The target was a putative toxin-antitoxin system toxin component of the PIN family, from Candidatus Thiosymbion oneisti.

Target sequence: MRLVLDTNVLVSGFLSDISPPAQILNAMRDRTVTPVISSPVVAEYQAVLLRPVLRLDSSEVAEFLAALSDSALYIEPFPIDPDDFPDPSDLPFYATALAGLCPLVTGNRKHFPADGPVEILTPREAAEKLSQP

Starting minibinder sequence: NIEEKLKEIYEFMLELFDDHPELLELIVDTIKELIESDDPEEVVDEFVEKAEEIVDDIDEAFDFLLAFLKLVERRTGDEKLKDIMKIVRKKQAQ

Computed backbone of the complex, before any changes:
């Protein structure tokens, strides 16, 4: 299953053992999920995961991002007018999912168009899809 | 200073999850009570009652509470928070 992951899903997965975000990260490790990424998406992952509030070791972050990049599908973002998004930090995730023809998983569903060309999933909805036969 | 650390974690969580401002505020208040309480199970029961008015999925509320507690534990090194997280996980499983 190909998914673009919002940064808040990665953070939630790091902070929990068995929550839906944690299940999605485990599915990446066992290759049930193929993360779809772009340069601006990875740049945000790195910037947020290195925030001091998380108390993550920089070598842990580097190892995670290296492993993610090794398993990921790299896609150039589809060009979208930035005026369509109230928060510019959301655009790279939506544009990457649009180009990759795959869902975007986010803890902030209301930030994204509910009836647009990209399927927007909560972490729970994505985890439920992973558990279906 | 626990208050300062809770404020920093709140602001970070709100930056990532700004769909849930009321839940994050409830979580801050709940954690303050959990730290001081002799009956943490009662504090969690009150959290559930209030959180059900804010979110449709109570497991989501528990997941946010546990994530926030994990950050507080990482920032403080307070061993009591590990015990509190076990109680919260037990209540979620019920």
């Amino acid at each position: 299953m190909r998914l673009v992951l919002d940064t808040n899903v990665l953070v939630s997965g790091f902070l929990s053992d068995i929550s839906p975000p944690a299940q999605i990260l485990n599915a990446m490790r066992d290759r049930t999920v193929t993360p779809v990424i772009s340069s601006p998406v990875v740049a945000e992952y790195q910037a947020v995961l290195l925030r001091p509030v998380l108390r993550l070791d920089s070598s842990e972050v580097a190892e995670f991002l290296a492993a993610l990049s090794d398993s990921a599908l790299y896609i150039e973002p589809f060009p979208i007018d930035p005026d369509d998004f109230p928060d510019p930090s959301d655009l790279p995730f939506y544009a990457t999912a649009l180009a990759g023809l795959c869902p975007l998983v986010t803890g902030n569903r209301k930030h994204f168009p509910a009836d647009g060309p990209v399927e927007i999933l909560t972490p729970r909805e994505a985890a439920e899809k992973l558990s279906q036969p | 200073n626990i208050e300062e650390k809770l404020k920093e974690i709140y602001e970070f969580m709100l930056e990532l999850f700004d769909d849930h401002p009321e839940l994050l505020e409830l979580i801050v208040d709940t954690i303050k009570e959990l730290i001081e309480s002799d009956d943490p199970e009662e504090v969690v029961d009150e959290f559930v009652e209030k959180a059900e008015e804010i979110v449709d999925d109570i497991d989501e509320a528990f997941d946010f509470l546990l994530a926030f507690l994990k950050l507080v534990e990482r920032r403080t090194g307070d061993e009591k928070l590990k015990d509190i997280m076990k109680i919260v996980r037990k209540k979620q499983a019920q």

All structures here were computed, and every effect on binding is a judgment drawn from a modelled interface, not a measurement.

The first step, R89K in the binder's fifth helix, was predicted to leave binding about the same. Arginine and lysine both carry a positive charge, and each only grazed the target's D17. The starting design remained the running best.

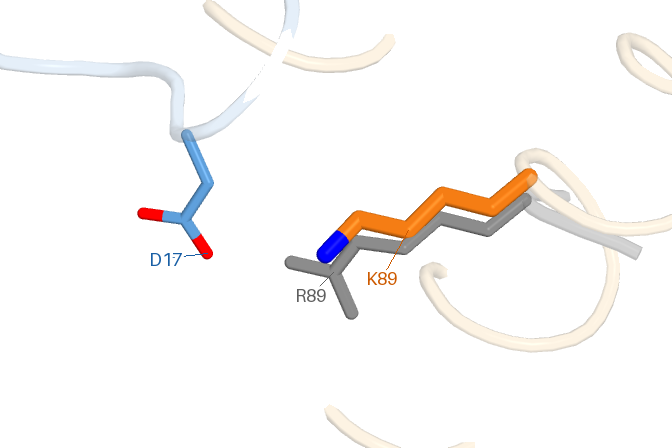
R89K beside target D17, with the old side chain in gray, the new one in orange and the target in blue. Dashes in these pictures mark polar contacts in a single prediction; a bond that most other predictions lack is treated as absent in the text.

R75N, in the binder's fourth helix, was predicted to strengthen binding. The arginine had rested against target V53 and R55 and made a backbone hydrogen bond with R55, but it also brought like charges together. Asparagine kept the packing and hydrogen bonded to R55 and the backbone of V53. A short, neutral, polar side chain probably suited this positive patch better, although binder K5 now lay near R55. This design became the running best.

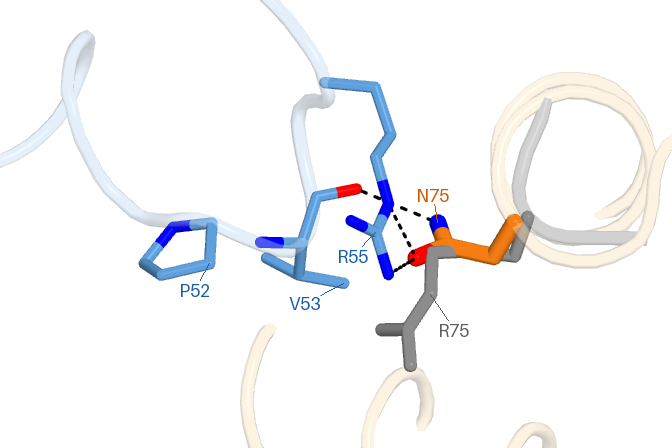
R75N with target P52, V53 and R55.

For L71K, in the same helix, the predicted effect was strongly negative. The leucine had nestled against target L15 and L54, whereas the lysine variant could not be placed reliably on the target. There were no new contacts to interpret, but a charge was plausibly a poor match for two leucines. N75 stayed and K71 was dropped.

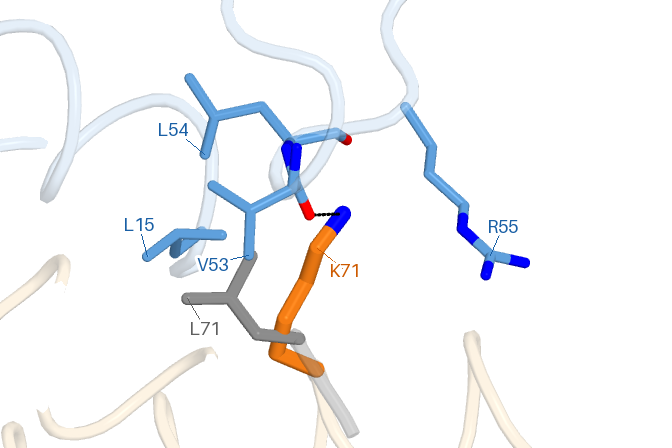
L71K with target L15, V53, L54 and R55.

L71E was expected to hurt badly and was also discarded. Glutamate only skimmed target L15, V53 and L54, and a new salt bridge from binder K70 to target D17 did not compensate. Since both charges fared poorly, position 71 appeared to need a hydrophobic side chain.

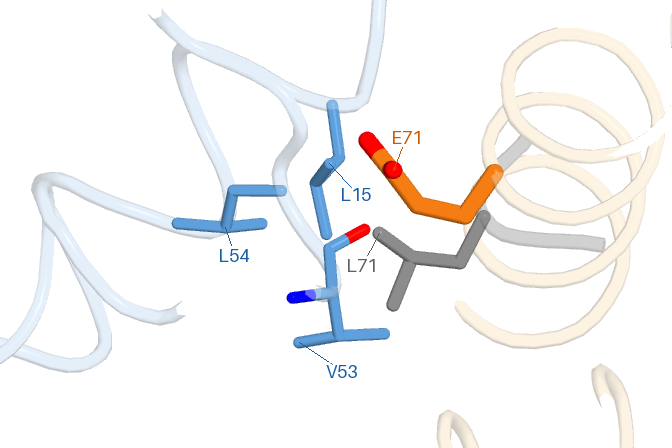
L71E with target L15, V53 and L54.

V44I/R74L/L81P made little predicted difference, and the running best stood. Binder positions 44 and 81 had no lasting contact with the target before or after. At position 74, in the fourth helix, leucine gave up arginine's hydrogen bond to the backbone of target L54 but still lay against R55, while binder L71 gained contact with target V53. These changes may have offset one another.

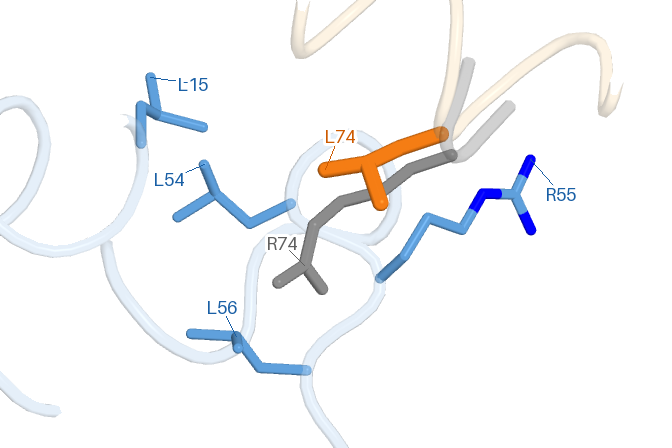
R74L with target L15, L54, R55 and L56.

F17T/N75Y was predicted to weaken binding sharply and was not kept. In the loop after the binder's first helix, F17 had covered target N8 and G107; the smaller threonine hydrogen bonded to target N108 instead. Tyrosine at 75 lost the asparagine's hydrogen bonds and scarcely reached target R55. Either loss could have mattered, and this step could not separate them.

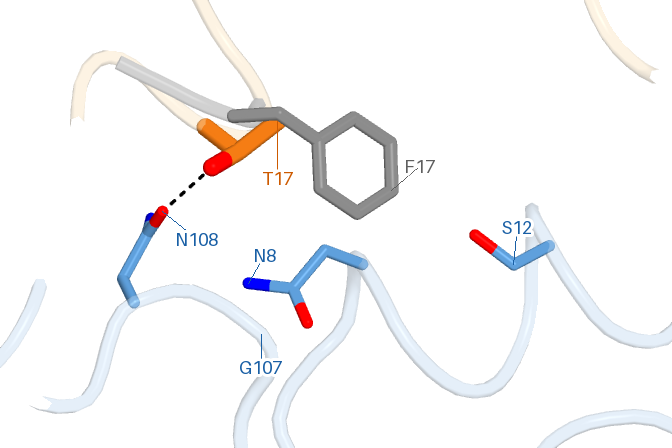
F17T with target N8, S12, G107 and N108.

The predicted effect of D18P/R74L was positive, and both substitutions entered the running best. Binder D18 had hydrogen bonded to target N108 and H111. Proline leaned against those residues instead, while neighboring binder D19 took up a hydrogen bond to H111. Binder L74 again lay against target R55, and L71 again reached V53. Proline restricts backbone motion and may have steadied the loop. The earlier neutral result with R74L hinted that proline mattered, but neither substitution was tested alone.

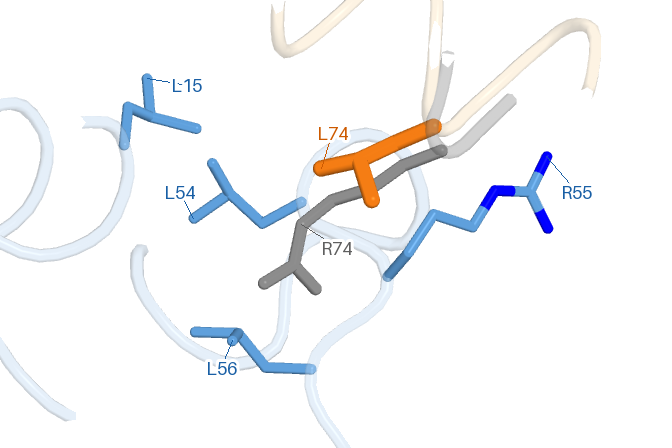
R74L with target L15, L54, R55 and L56.

F12M/L16I/L74F was predicted to impair binding severely and was set aside. In the binder's first helix, F12 had spanned target V11, V48, R51, V53 and L54, of which methionine retained only V53 and L54. Isoleucine at 16 still met the hydrophobic surface but lost the backbone hydrogen bond to target N8, and F74 lay against target R55 as leucine had. Binder F17, D63 and L71 also lost contacts. Removing the broad aromatic ring at 12 was a plausible cause, though not an isolated one.

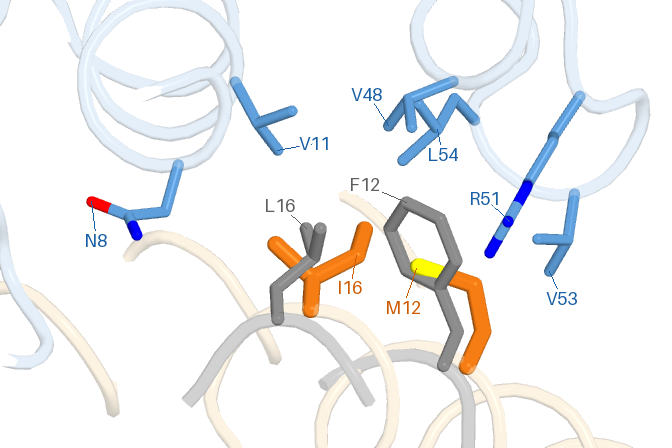
F12M and L16I with target N8, V11, V48, R51, V53 and L54.

F12Q/E15K/D57N was expected to hurt greatly, leaving the running best unchanged. Glutamine hydrogen bonded to target R51 and touched V53 but abandoned the rest of the phenylalanine's patch. Binder E15, in the first helix, and D57, in a loop, had formed salt bridges with target R51 and R124 respectively; their replacements made only glancing contact. Hydrophobic coverage and charge pairing disappeared together, so their shares of the penalty were unknown.

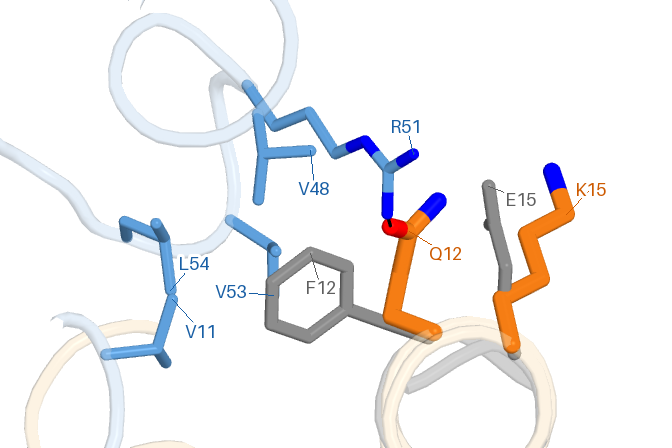
F12Q and E15K with target V11, V48, R51, V53 and L54.

D57W/N75Y was predicted to weaken binding and was not carried forward. Tryptophan lay against target R124 but could not replace the aspartate's salt bridge, and binder D63 lost its bridge to that arginine too. Tyrosine sat against target V53 and R55 without the asparagine's hydrogen bonds. At both sites, aromatic bulk seemed a poor exchange for a specific polar interaction.

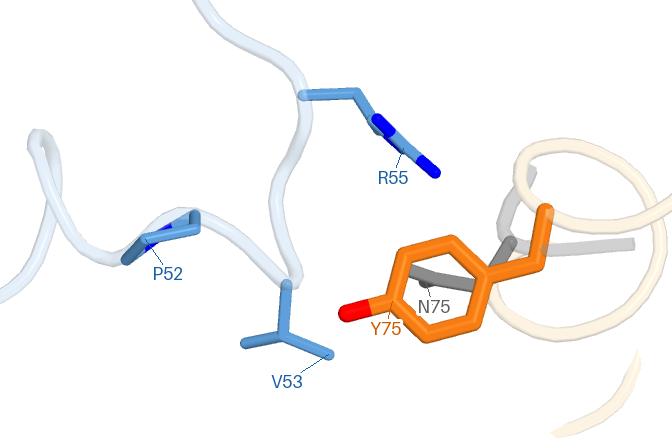
N75Y with target P52, V53 and R55.

K5L/H20L/E33K was predicted to improve binding and became the running best. None of the new side chains held a contact with the target. Leucine at 5, in the first helix, removed a positive charge near target R55, which may have relieved repulsion. Leucine at loop position 20 gave up a hydrogen bond to the backbone of target G107, and position 33, in the second helix, stayed out of contact. Binder P18 and D19 also lost contacts with target N108, and D19 a hydrogen bond to K110, so the contacts explained the gain only in part.

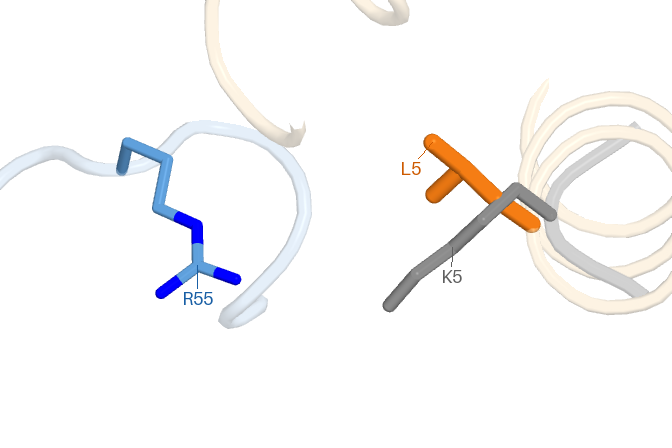
K5L with target R55.

With M85T, predicted binding was essentially unchanged, and the running best kept its methionine. Neither side chain at this position in the binder's fifth helix engaged the target.

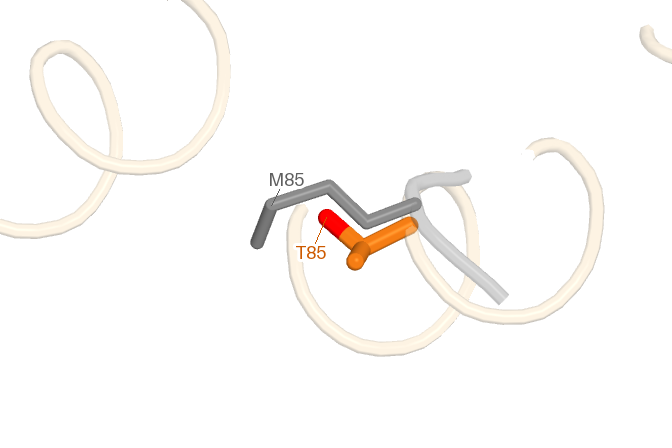
M85T, with no target residue near enough to be shown.

The predicted effect of F64H/L81Y was neutral, and the pair was not adopted. These positions, in the binder's fourth and fifth helices, had no persistent contact with the target in either form.

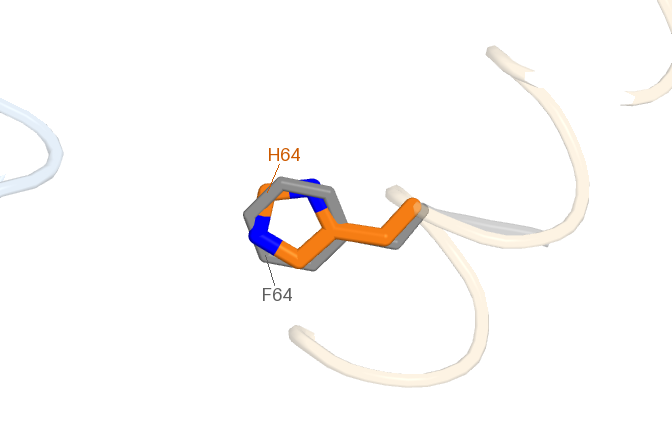
F64H, with no target residue within drawing range.

F12I was predicted to weaken binding greatly and was rejected. Isoleucine still met target R51, V53 and L54 but no longer reached V11 and V48. Binder L71 lost contact with target V53, although binder E8 gained it. This substitution isolated position 12 and suggested that hydrophobicity alone was insufficient. Like methionine and glutamine before it, isoleucine failed to cover the whole patch that the phenylalanine ring had spanned.

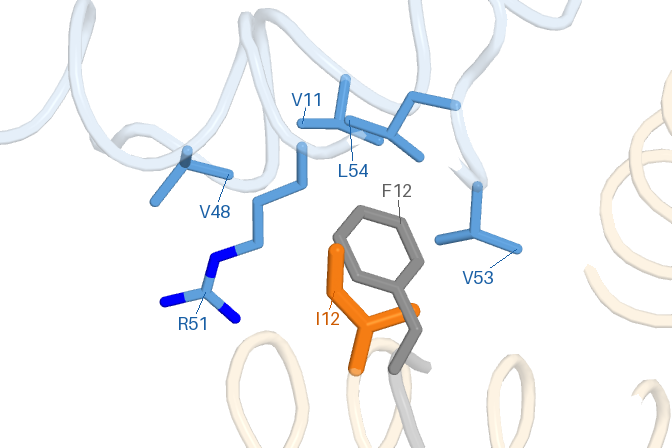
F12I with target V11, V48, R51, V53 and L54.

L81Y on its own was expected neither to help nor to hurt, and the running best stayed as it was. The tyrosine again made no sustained contact with the target. The result also suggested that F64H had been tolerated in the earlier pair, with no large opposing effects hidden there.

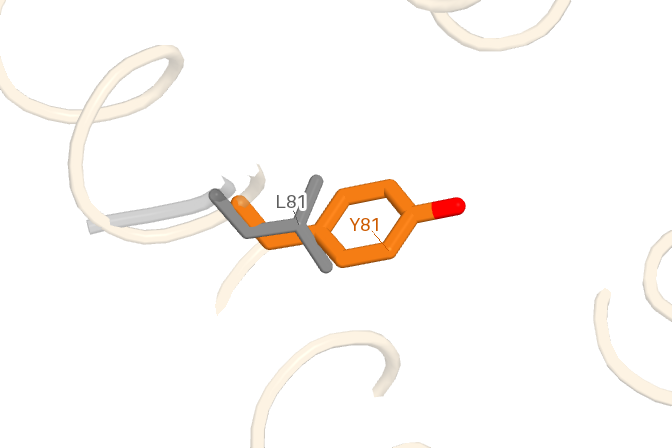
L81Y, with no target residue close enough to appear.

For L20H/D59A the predicted effect was negative, so both were dropped. The restored histidine only brushed target G107, and position 59, in the fourth helix, was marginal to target R124 as either aspartate or alanine. Binder P18 regained contact with target N108 and D63 its salt bridge with R124, so the contacts did not explain the decline. Leucine at 20 may have benefited the binder's own structure, or the charge at 59 may have mattered at a distance.

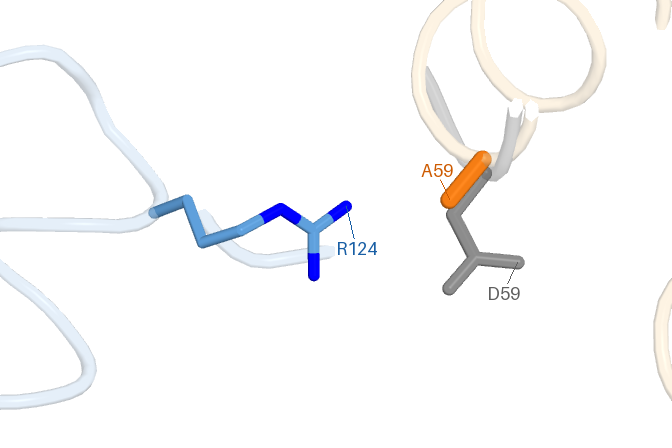
D59A with target R124.

L16S/D63E/R89E was predicted to impair binding and was not retained. Serine preserved the backbone hydrogen bonds from binder position 16 to target N8 and N108 but lost the leucine's packing against N8 and V11. The longer glutamate at 63 reached target S19 and formed a salt bridge with R124, while position 89 lost only its faint contact with target D17. The missing leucine side chain was the likeliest cost, though it was not tested separately.

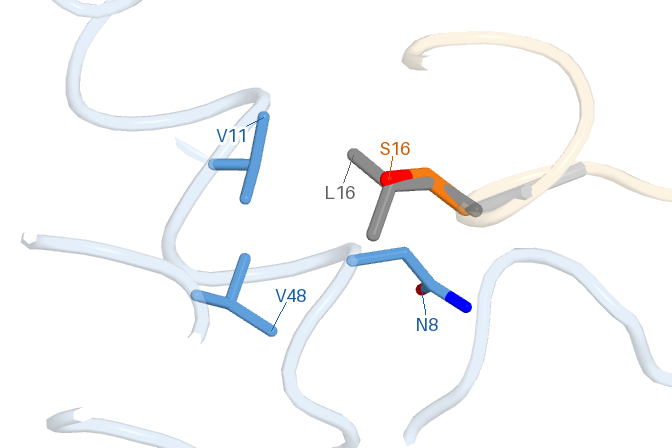
L16S with target N8, V11 and V48.

E3D left predicted binding much as it was and was not taken up. It shortened an acidic side chain in the binder's first helix that had no stable contact with the target either way.

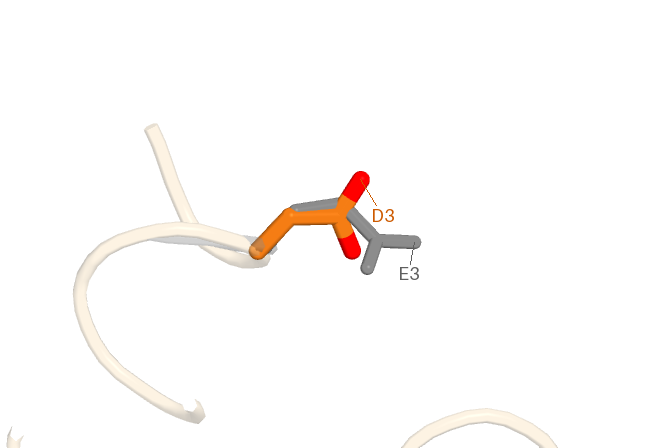
E3D, with no target residue near enough to be drawn.

The best design overall carried K5L/D18P/H20L/E33K/R74L/R75N. It was predicted to bind far better than the starting design, and its interface was modelled with confidence.

Final sequence: NIEELLKEIYEFMLELFPDLPELLELIVDTIKKLIESDDPEEVVDEFVEKAEEIVDDIDEAFDFLLAFLKLVELNTGDEKLKDIMKIVRKKQAQ

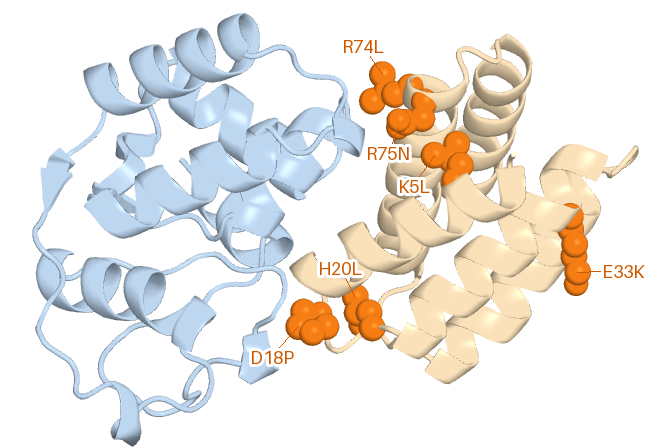
The whole final complex, with the target in pale blue, the binder in pale orange and the side chains that differ from the start as orange spheres.

For this target, the predictions favored a hydrophobic center with well-matched polar groups around it. The clearest requirements were a broad aromatic side chain at binder position 12, spanning target V11, V48, R51, V53 and L54, and a hydrophobic one at 71, against target L15, V53 and L54. Near target R55 they favored a small neutral hydrogen bonder, asparagine, at binder position 75, and the best design also had leucines in place of positive charges at 5 and 74.

Evidence from combined substitutions was less direct. It supported keeping binder L16 and F17 against target N8 and its surroundings, P18 and D19 beside target H111, and L20 in the same binder loop. It also supported acidic side chains at binder positions 15 and 57 to pair with target R51 and R124. The predictions argued against a charge at 71, a narrower side chain at 12, positive charge facing the target's arginines and, more tentatively, aromatic bulk in place of the polar contacts at 57 and 75. The substitutions tried at binder positions 3, 44, 64, 81 and 85, away from the interface, offered no predicted gain.